Mutations in a nanobody modelled against a Paraburkholderia cytotoxin

The target was a colicin E3/pyocin S6 family cytotoxin from Paraburkholderia, possibly a single domain of the protein. The site combined a hydrophobic patch on a helix and strands with the neighbouring loops. All structures and statements about binding here came from computation, and none from experiment.

Target sequence: MATLNAGGNGGDGRQTNPSKADSPVWQGLNNAGKGIKTDGQLFYEWDYTHSDIEVYNKRGEHLGSMDPVTGQIYKPAVRGRTLNR

Starting nanobody (VHH, 119 residues): QVQLVESGGGLVQAGGSLRLSCAASGSEVSSYLPGWYRQAPGKQRELVAAILPSGTIVYADSVKGRFTISRDNAKNTVYLQMNSLKPGDTAVYYCNLNKLSDRGTENYWGQGTQVTVSS

This is the structural model for those sequences.
């Protein structure tokens, strides 16, 4: 049976729209200033509009969106979107 | 297609240890972001551990310091080492492989393996 993403049913393929405080993924990342988080190689920005995590490389290029409850990548990169830091 | 088979679950006394395995076939685990999730009866499936795109690992707060996710690309297998088990860890544990491509996302789930921790 093709499975639904257990965390991905929240209106755009995700389970829920949590706050940052309720995101185990976000809470597990390190602060990088200006409300940006990092794991030492990539950068993460909370998207208040969609309640998800935007993922960027070191050059600030968007790589996709991450489900903040599951840590799964669920939306592709948006061409031209960049991280300002 | 990618198939995932979890093993290593069972009954264990509180304070004990188990190692879960997730054997993949049909593709290489190195091409995916692996994760472990669990679901107790009447509850939603929750994150246990996941490897982020950079290779950095995120754990649920309730398991930090006790559980370790790892993978062995040569064996095409993802592991979850569970130490200092508590009755609250009782759940069905699921392995997931996740990948983003230009055509959308790929998600593969195993059938799950039961872990029961007795007091």
């Amino acid at each position: 049976m093709a499975t639904l993403n257990a965390g991905g049913n929240g209106g755009d393929g995700r389970q829920t729209n949590p706050s940052k405080a309720d995101s185990p993924v976000w809470q597990g990342l390190n602060n990088a200033g200006k409300g940006i988080k990092t794991d030492g190689q990539l950068f993460y920005e909370w998207d208040y509009t969609h309640s998800d995590i935007e993922v960027y490389n070191k050059r600030g290029e968007h790589l996709g969106s991450m489900d903040p409850v599951t840590g799964q990548i669920y939306k592709p990169a948006v061409r031209g979107r960049t991280l300002n830091r | 297609q990618v198939q995932l088979v979890e093993s290593g679950g069972g009954l264990v006394q509180a304070g004990g240890s188990l190692r879960l395995s997730c054997a993949a076939s049909g593709s290489e685990v190195s091409s995916y972001l692996p994760g472990w999730y669990r679901q107790a009866p009447g509850k939603q499936r929750e994150l246990v551990a996941a490897i982020l795109p950079s290779g950095t690992i995120v754990y649920a707060d309730s398991v930090k310091g006790r559980f370790t996710i790892s993978r062995d690309n040569a064996k095409n297998t993802v592991y979850l080492q569970m130490n200092s088990l508590k009755p609250g860890d009782t759940a069905v544990y699921y392995c997931n492989l996740n990948k983003l491509s230009d055509r959308g996302t790929e998600n593969y789930w195993g059938q799950g393996t039961q872990v029961t921790v007795s007091s």

Residues were numbered sequentially along each chain, without an antibody numbering scheme. Initially, the binder's CDR2 lay against target D39, Q41, L42, M66 and I73, its CDR3 followed the target loop from Q72 to P76, and its framework touched target P24 and T70. Each mutant was made from, and compared with, the best design so far, termed the reference.

The first mutant, S54I in CDR2, underperformed the starting design in silico. Serine had hydrogen-bonded to target D39 and rested against Q41 and L42. Isoleucine is bulkier and lacks the hydroxyl, either of which could have mattered, but the mutant gave no reliable pose to examine. It was discarded.

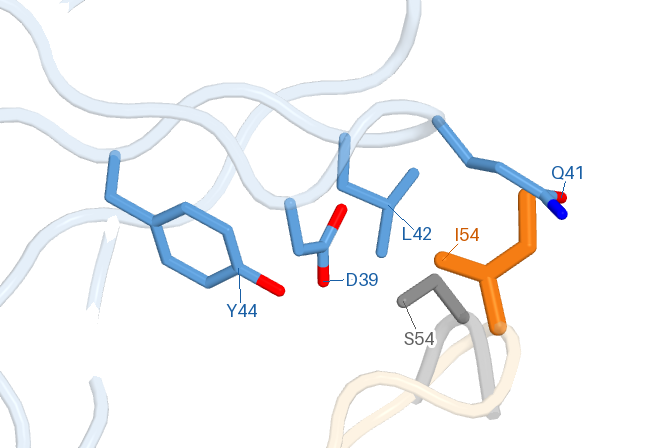
S54I overlaid on the earlier pose near target D39, Q41 and L42, with the old side chain gray, the new one orange and target residues blue. In every panel, a dashed line is a polar contact in that particular model; the discussion ignores those that don't recur across predictions.

Combining L52F in CDR2 with N96T in CDR3 gave weaker predicted binding. Binder L52 had packed against target M66, and binder N96 had hydrogen-bonded to target Q72. The mutant could not be placed with confidence, so the effects of the larger ring and the lost amide remained unresolved. Neither mutation was kept.

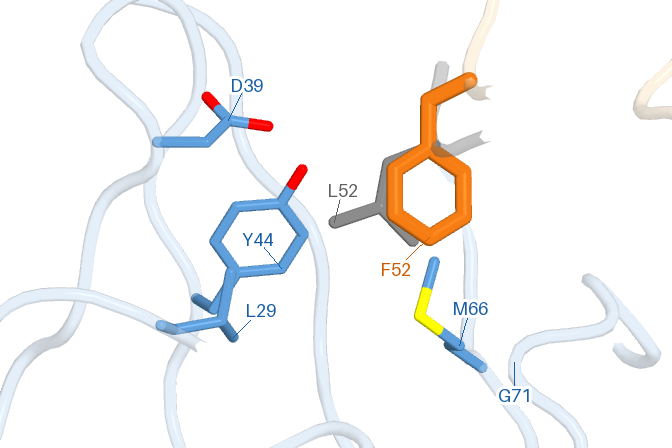
L52F overlaid on the earlier pose among target L29, D39, Y44 and M66.

With T105V in CDR3, the modelled interface improved. Threonine had touched target Y74, while valine reached K75 as well, although binder L47 lost contact with target P24. Replacing a hydroxyl with a methyl probably suited the nonpolar parts of this loop. The mutant became the reference.

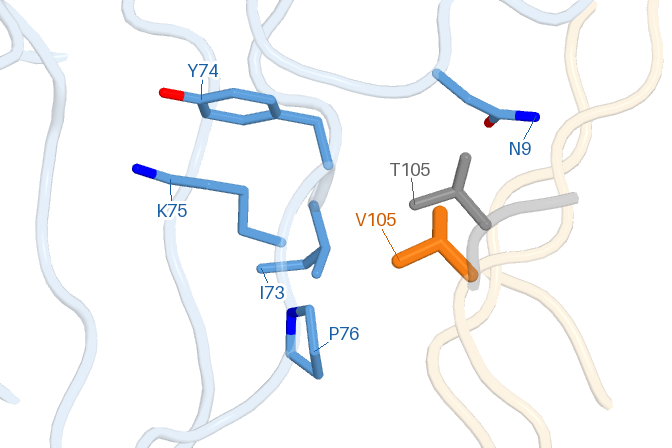
T105V beside target I73, Y74 and K75.

The triple mutation L52D, S54N and L100S was predicted to destabilize the complex greatly and was rejected. In the reference, the leucines covered target M66, I73 and P76, and binder S54 bonded to target D39. No dependable pose emerged, but putting polar groups against hydrophobic surface, including an acid near target D39, was a plausible cause.

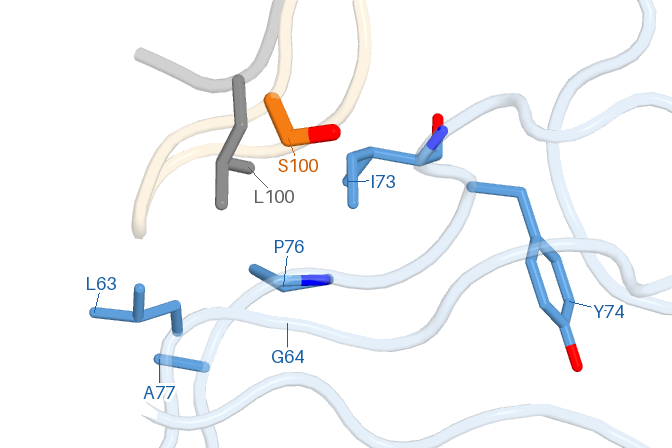
L100S overlaid on the earlier pose near target L63, I73 and P76.

Next, L52F with S54G outperformed the reference by a wide margin in silico. Whereas leucine had reached only target M66, phenylalanine packed among V25, L29, D39, Y44 and M66. Glycine bonded to target D39 through its backbone, replacing the serine's hydrogen bond. Binder T56 gained a hydrogen bond to target N30 and a backbone-to-backbone bond with D39, while binder P53 moved from target M66 and I73 to L42. Given the earlier result with L52F, glycine may have let the loop seat the ring, though that earlier mutant also carried N96T. Both mutations were retained.

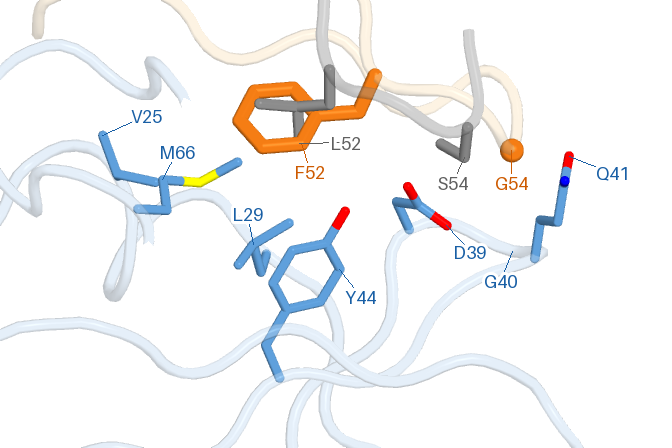
L52F and S54G with target V25, L29, D39, Y44 and M66.

Predicted binding became much weaker with F52H, L100T and N107D, and the pose shifted. Histidine kept target V25 but otherwise left the phenylalanine's pocket, bonding to the backbone of T70, a bond that binder Y37 lost. Threonine gave up target P76 for L63, and aspartate only grazed target Q72, to which asparagine had bonded. The loss could not be assigned to one mutation, and the reference stood.

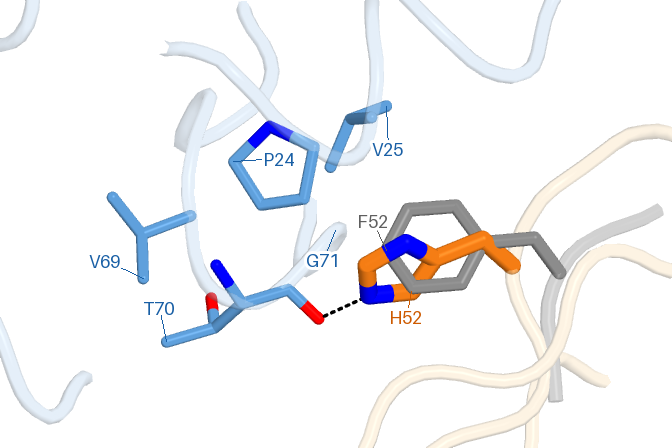
F52H near target V25, V69 and T70, with the old binder overlaid on the new pose.

The pair F52L and G54A was expected to hurt substantially. Leucine again reached only target M66. Alanine touched target Q41 and L42 but lacked glycine's bond to D39, and binder T56 lost its bond to target N30 and its backbone pairing with D39. This supported the idea that the ring and glycine together held CDR2 close to the target, and both stayed.

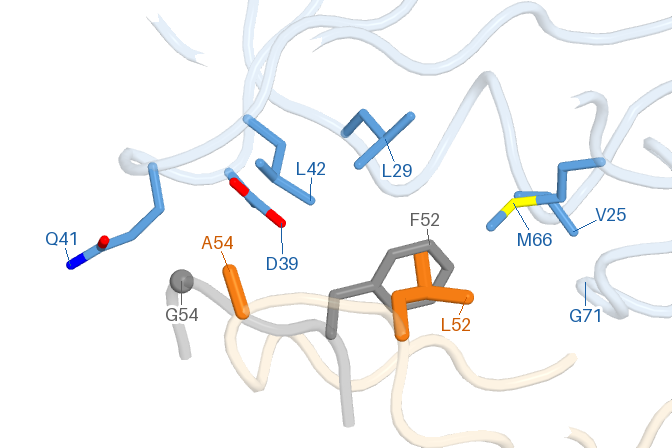
F52L and G54A near target D39, Q41, L42 and M66.

A mutant carrying P53L, L100I and R103G underperformed in silico and was set aside. Leucine 53 kept proline's contact with target L42, adding Q41 and a backbone bond to D39. Isoleucine 100 packed on target I73 and P76 as leucine had, and binder position 103 made no lasting contact in either form. These contacts did not explain the decline; greater loop flexibility was one possibility.

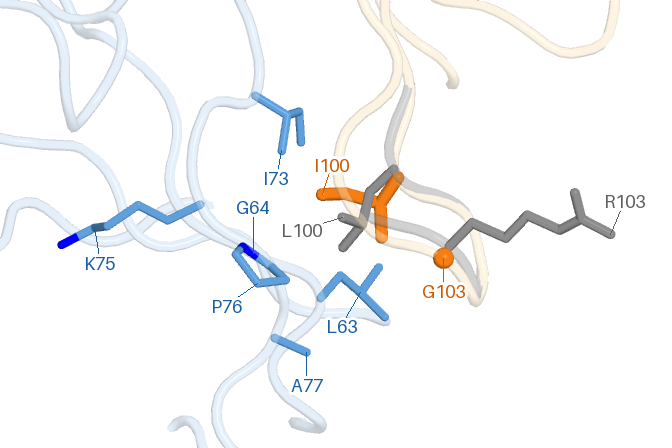
L100I and R103G, shown with target L63, I73 and P76.

The CDR3 mutations N98Q, L100I and D102P together gave stronger predicted binding. The longer glutamine kept asparagine's bond to the backbone of target I73 and added one to that of G71. Isoleucine exchanged target P76 for L63 while keeping I73, and proline also packed on L63, where aspartate had made no steady contact. In the framework, binder Y37 gained a bond to target Q72 and binder Q44 reached target Q15, though binder W109 left Q72. Nonpolar cover for L63 and the added bonds may both have contributed, and all three mutations were carried forward.

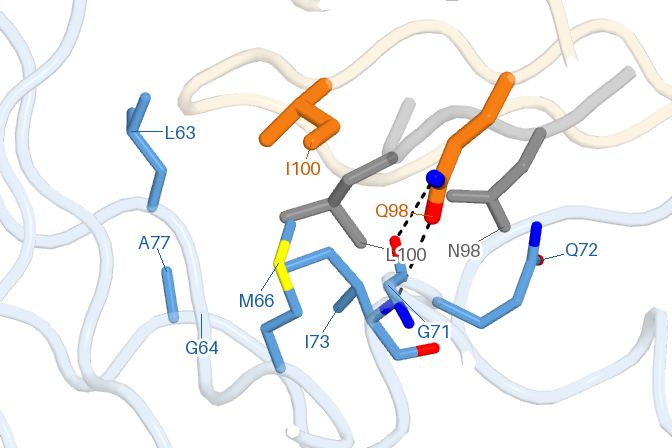
N98Q and L100I beside target L63, G71, Q72 and I73.

In CDR1, E28S with P34T was predicted to stabilize the complex, and this mutant became the reference. Neither position held a steady target contact before or after, and the only gain was packing of binder T56 on target L29. The contacts offered little explanation, suggesting an indirect effect of charge or loop shape.

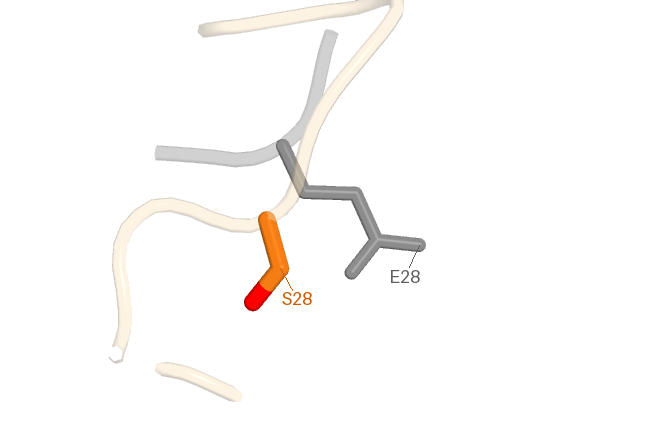
E28S, with no target residue close enough to be drawn.

The modelled interface deteriorated with L33I and F52Y, which were not adopted. Binder position 33, in CDR1, remained at the margin of target M66. Tyrosine kept target D39 and Y44 but lost V25, L29 and M66, and the framework lost its hold on target Q15. The added hydroxyl may have suited the hydrophobic pocket poorly, although L33I could have contributed.

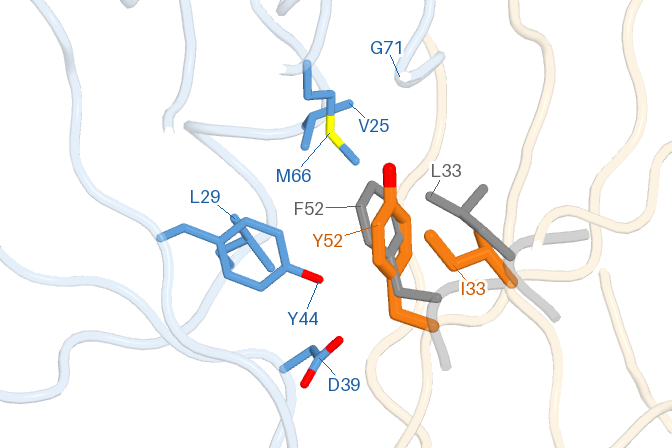
F52Y and L33I with target V25, L29, D39, Y44 and M66.

Introducing I100Y and P102I weakened predicted binding. Tyrosine added target L42 to isoleucine's contacts with L63 and I73, but residue 102 moved from target L63 to the charged E61, and binder G54 lost its bond to target D39. The larger side chains may have disturbed the fit of both loops, and neither was kept.

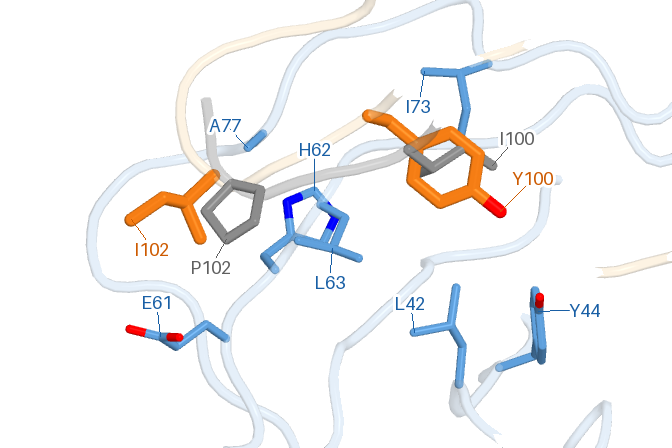
I100Y and P102I near target L42, E61, L63 and I73.

The CDR3 mutation S101T left predicted binding essentially unchanged. Serine and threonine both only brushed target L63, so the extra methyl apparently had little to pack against. The reference kept serine.

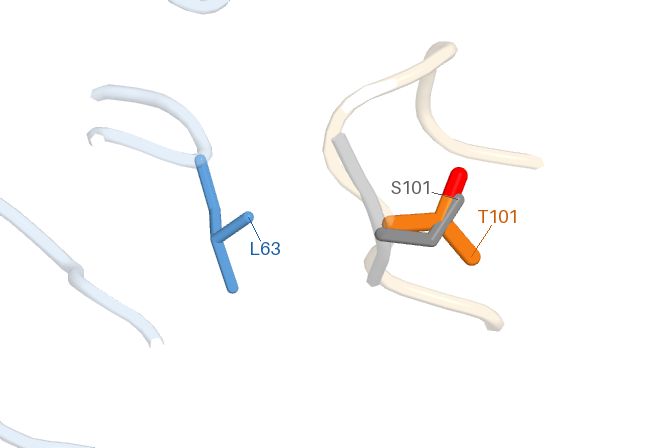
S101T next to target L63.

Y59W in CDR2 performed about as well as the reference in silico. Either ring barely reached target P24, and binder T56 lost its packing on target L29 without evident cost. Tyrosine was retained.

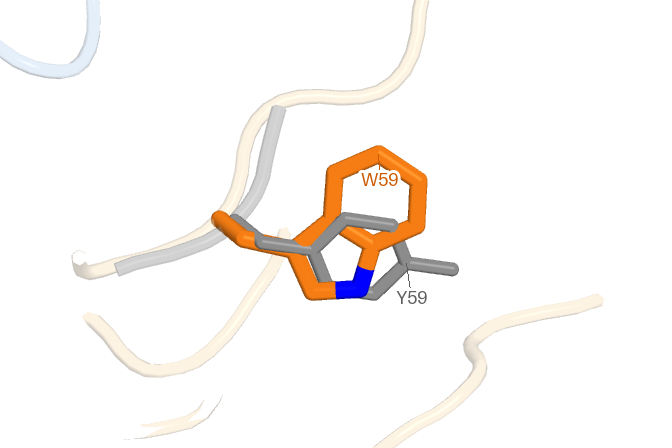
Y59W, with no target residue near enough to be shown.

Together, L33I, F52Q and G55R were predicted to destabilize the complex severely. Glutamine abandoned the phenylalanine's pocket for target T70 and the backbone of V69. Isoleucine stayed peripheral, and arginine made no stable contact where glycine had grazed target D39. Binder G54 and T56 lost backbone bonds to D39, suggesting that CDR2 had come unseated. The set was rejected.

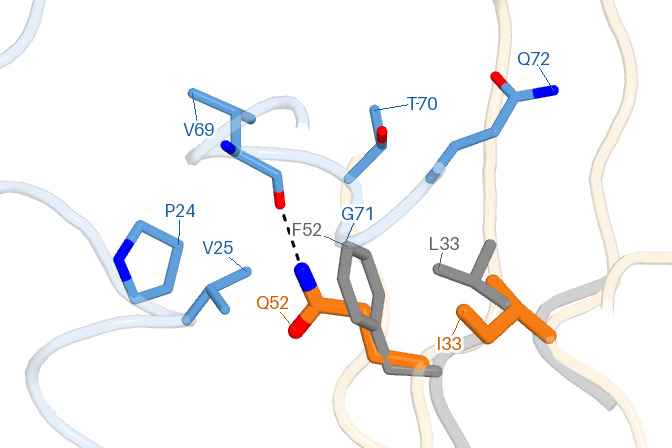
F52Q and L33I near target V69, T70 and G71, with the old binder overlaid on the new pose.

On its own, L33N caused the modelled interface to deteriorate sharply and was discarded. Both side chains scarcely touched target M66 and G71, so direct contacts did not account for the loss. However, binder G54 lost its bond to target D39, and binder Q98 traded its bond to target G71 for one to Q72. Leucine may therefore have supported the binding loops in a way that polar asparagine could not.

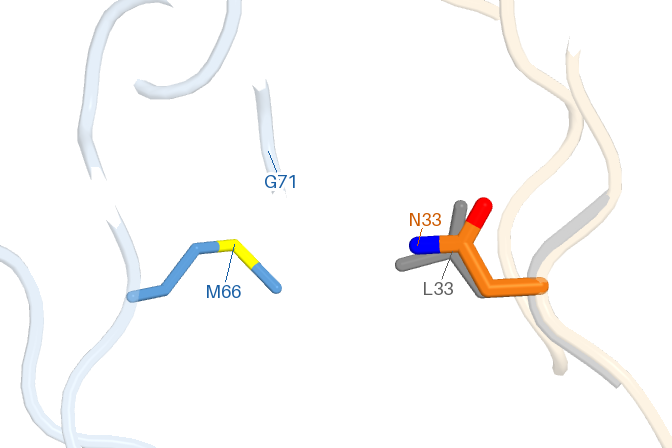
L33N beside target M66 and G71.

F52H with N96D strongly underperformed in silico, with a shifted pose, and left the reference in place. Histidine hydrogen-bonded to target D39 and Y44 and kept L29, but lost V25 and M66. Aspartate preserved asparagine's bond to target Q72, while binder G54 lost its bond to target D39. The new polar contacts apparently did not replace hydrophobic packing, though the added charge at position 96 may also have hurt.

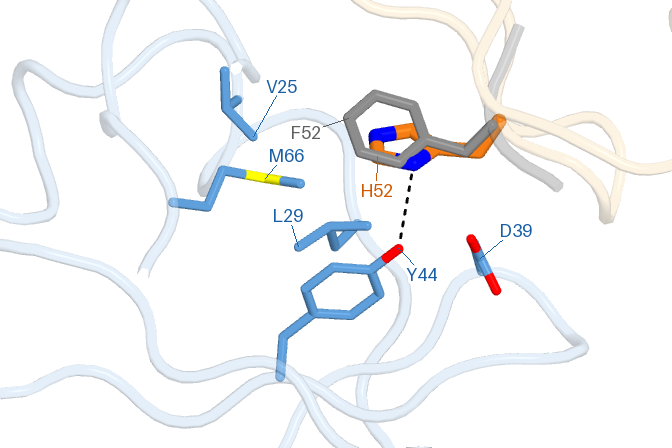
F52H among target V25, L29, D39, Y44 and M66.

The best design overall carried E28S, P34T, L52F, S54G, N98Q, L100I, D102P and T105V. Its modelled interface was confident, and its predicted binding was far stronger than that of the starting nanobody.

Final sequence: QVQLVESGGGLVQAGGSLRLSCAASGSSVSSYLTGWYRQAPGKQRELVAAIFPGGTIVYADSVKGRFTISRDNAKNTVYLQMNSLKPGDTAVYYCNLQKISPRGVENYWGQGTQVTVSS

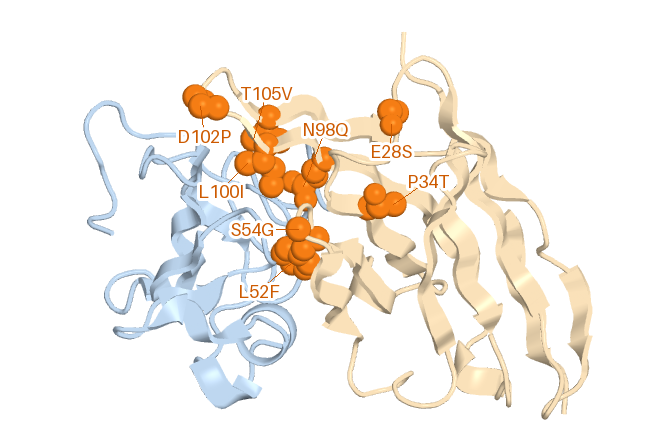
The final complex, with the target pale blue, the binder pale orange and side chains differing from the start as orange spheres.

Overall, the predictions favored phenylalanine at binder position 52, filling the pocket of target V25, L29, Y44 and M66, paired with glycine at 54 so that the CDR2 backbone could bond to target D39. Binder T56 reinforced this with bonds to target D39 and N30. Along the target loop from T70 to I73, they favored neutral hydrogen-bonding side chains, supplied by binder Y37, N96, Q98 and N107. Compact nonpolar residues at binder positions 100, 102 and 105 covered target L63 and I73, and leucine was preferred to asparagine at binder position 33 despite little direct contact.

The predictions disfavored mutants that replaced binder F52 with smaller or more polar residues, put bulk at 54, or placed polar or larger side chains at 100. Most of these mutations were tested in combination, so their individual costs remained uncertain. Modest enlargement at the peripheral binder positions 59 and 101 brought no predicted benefit.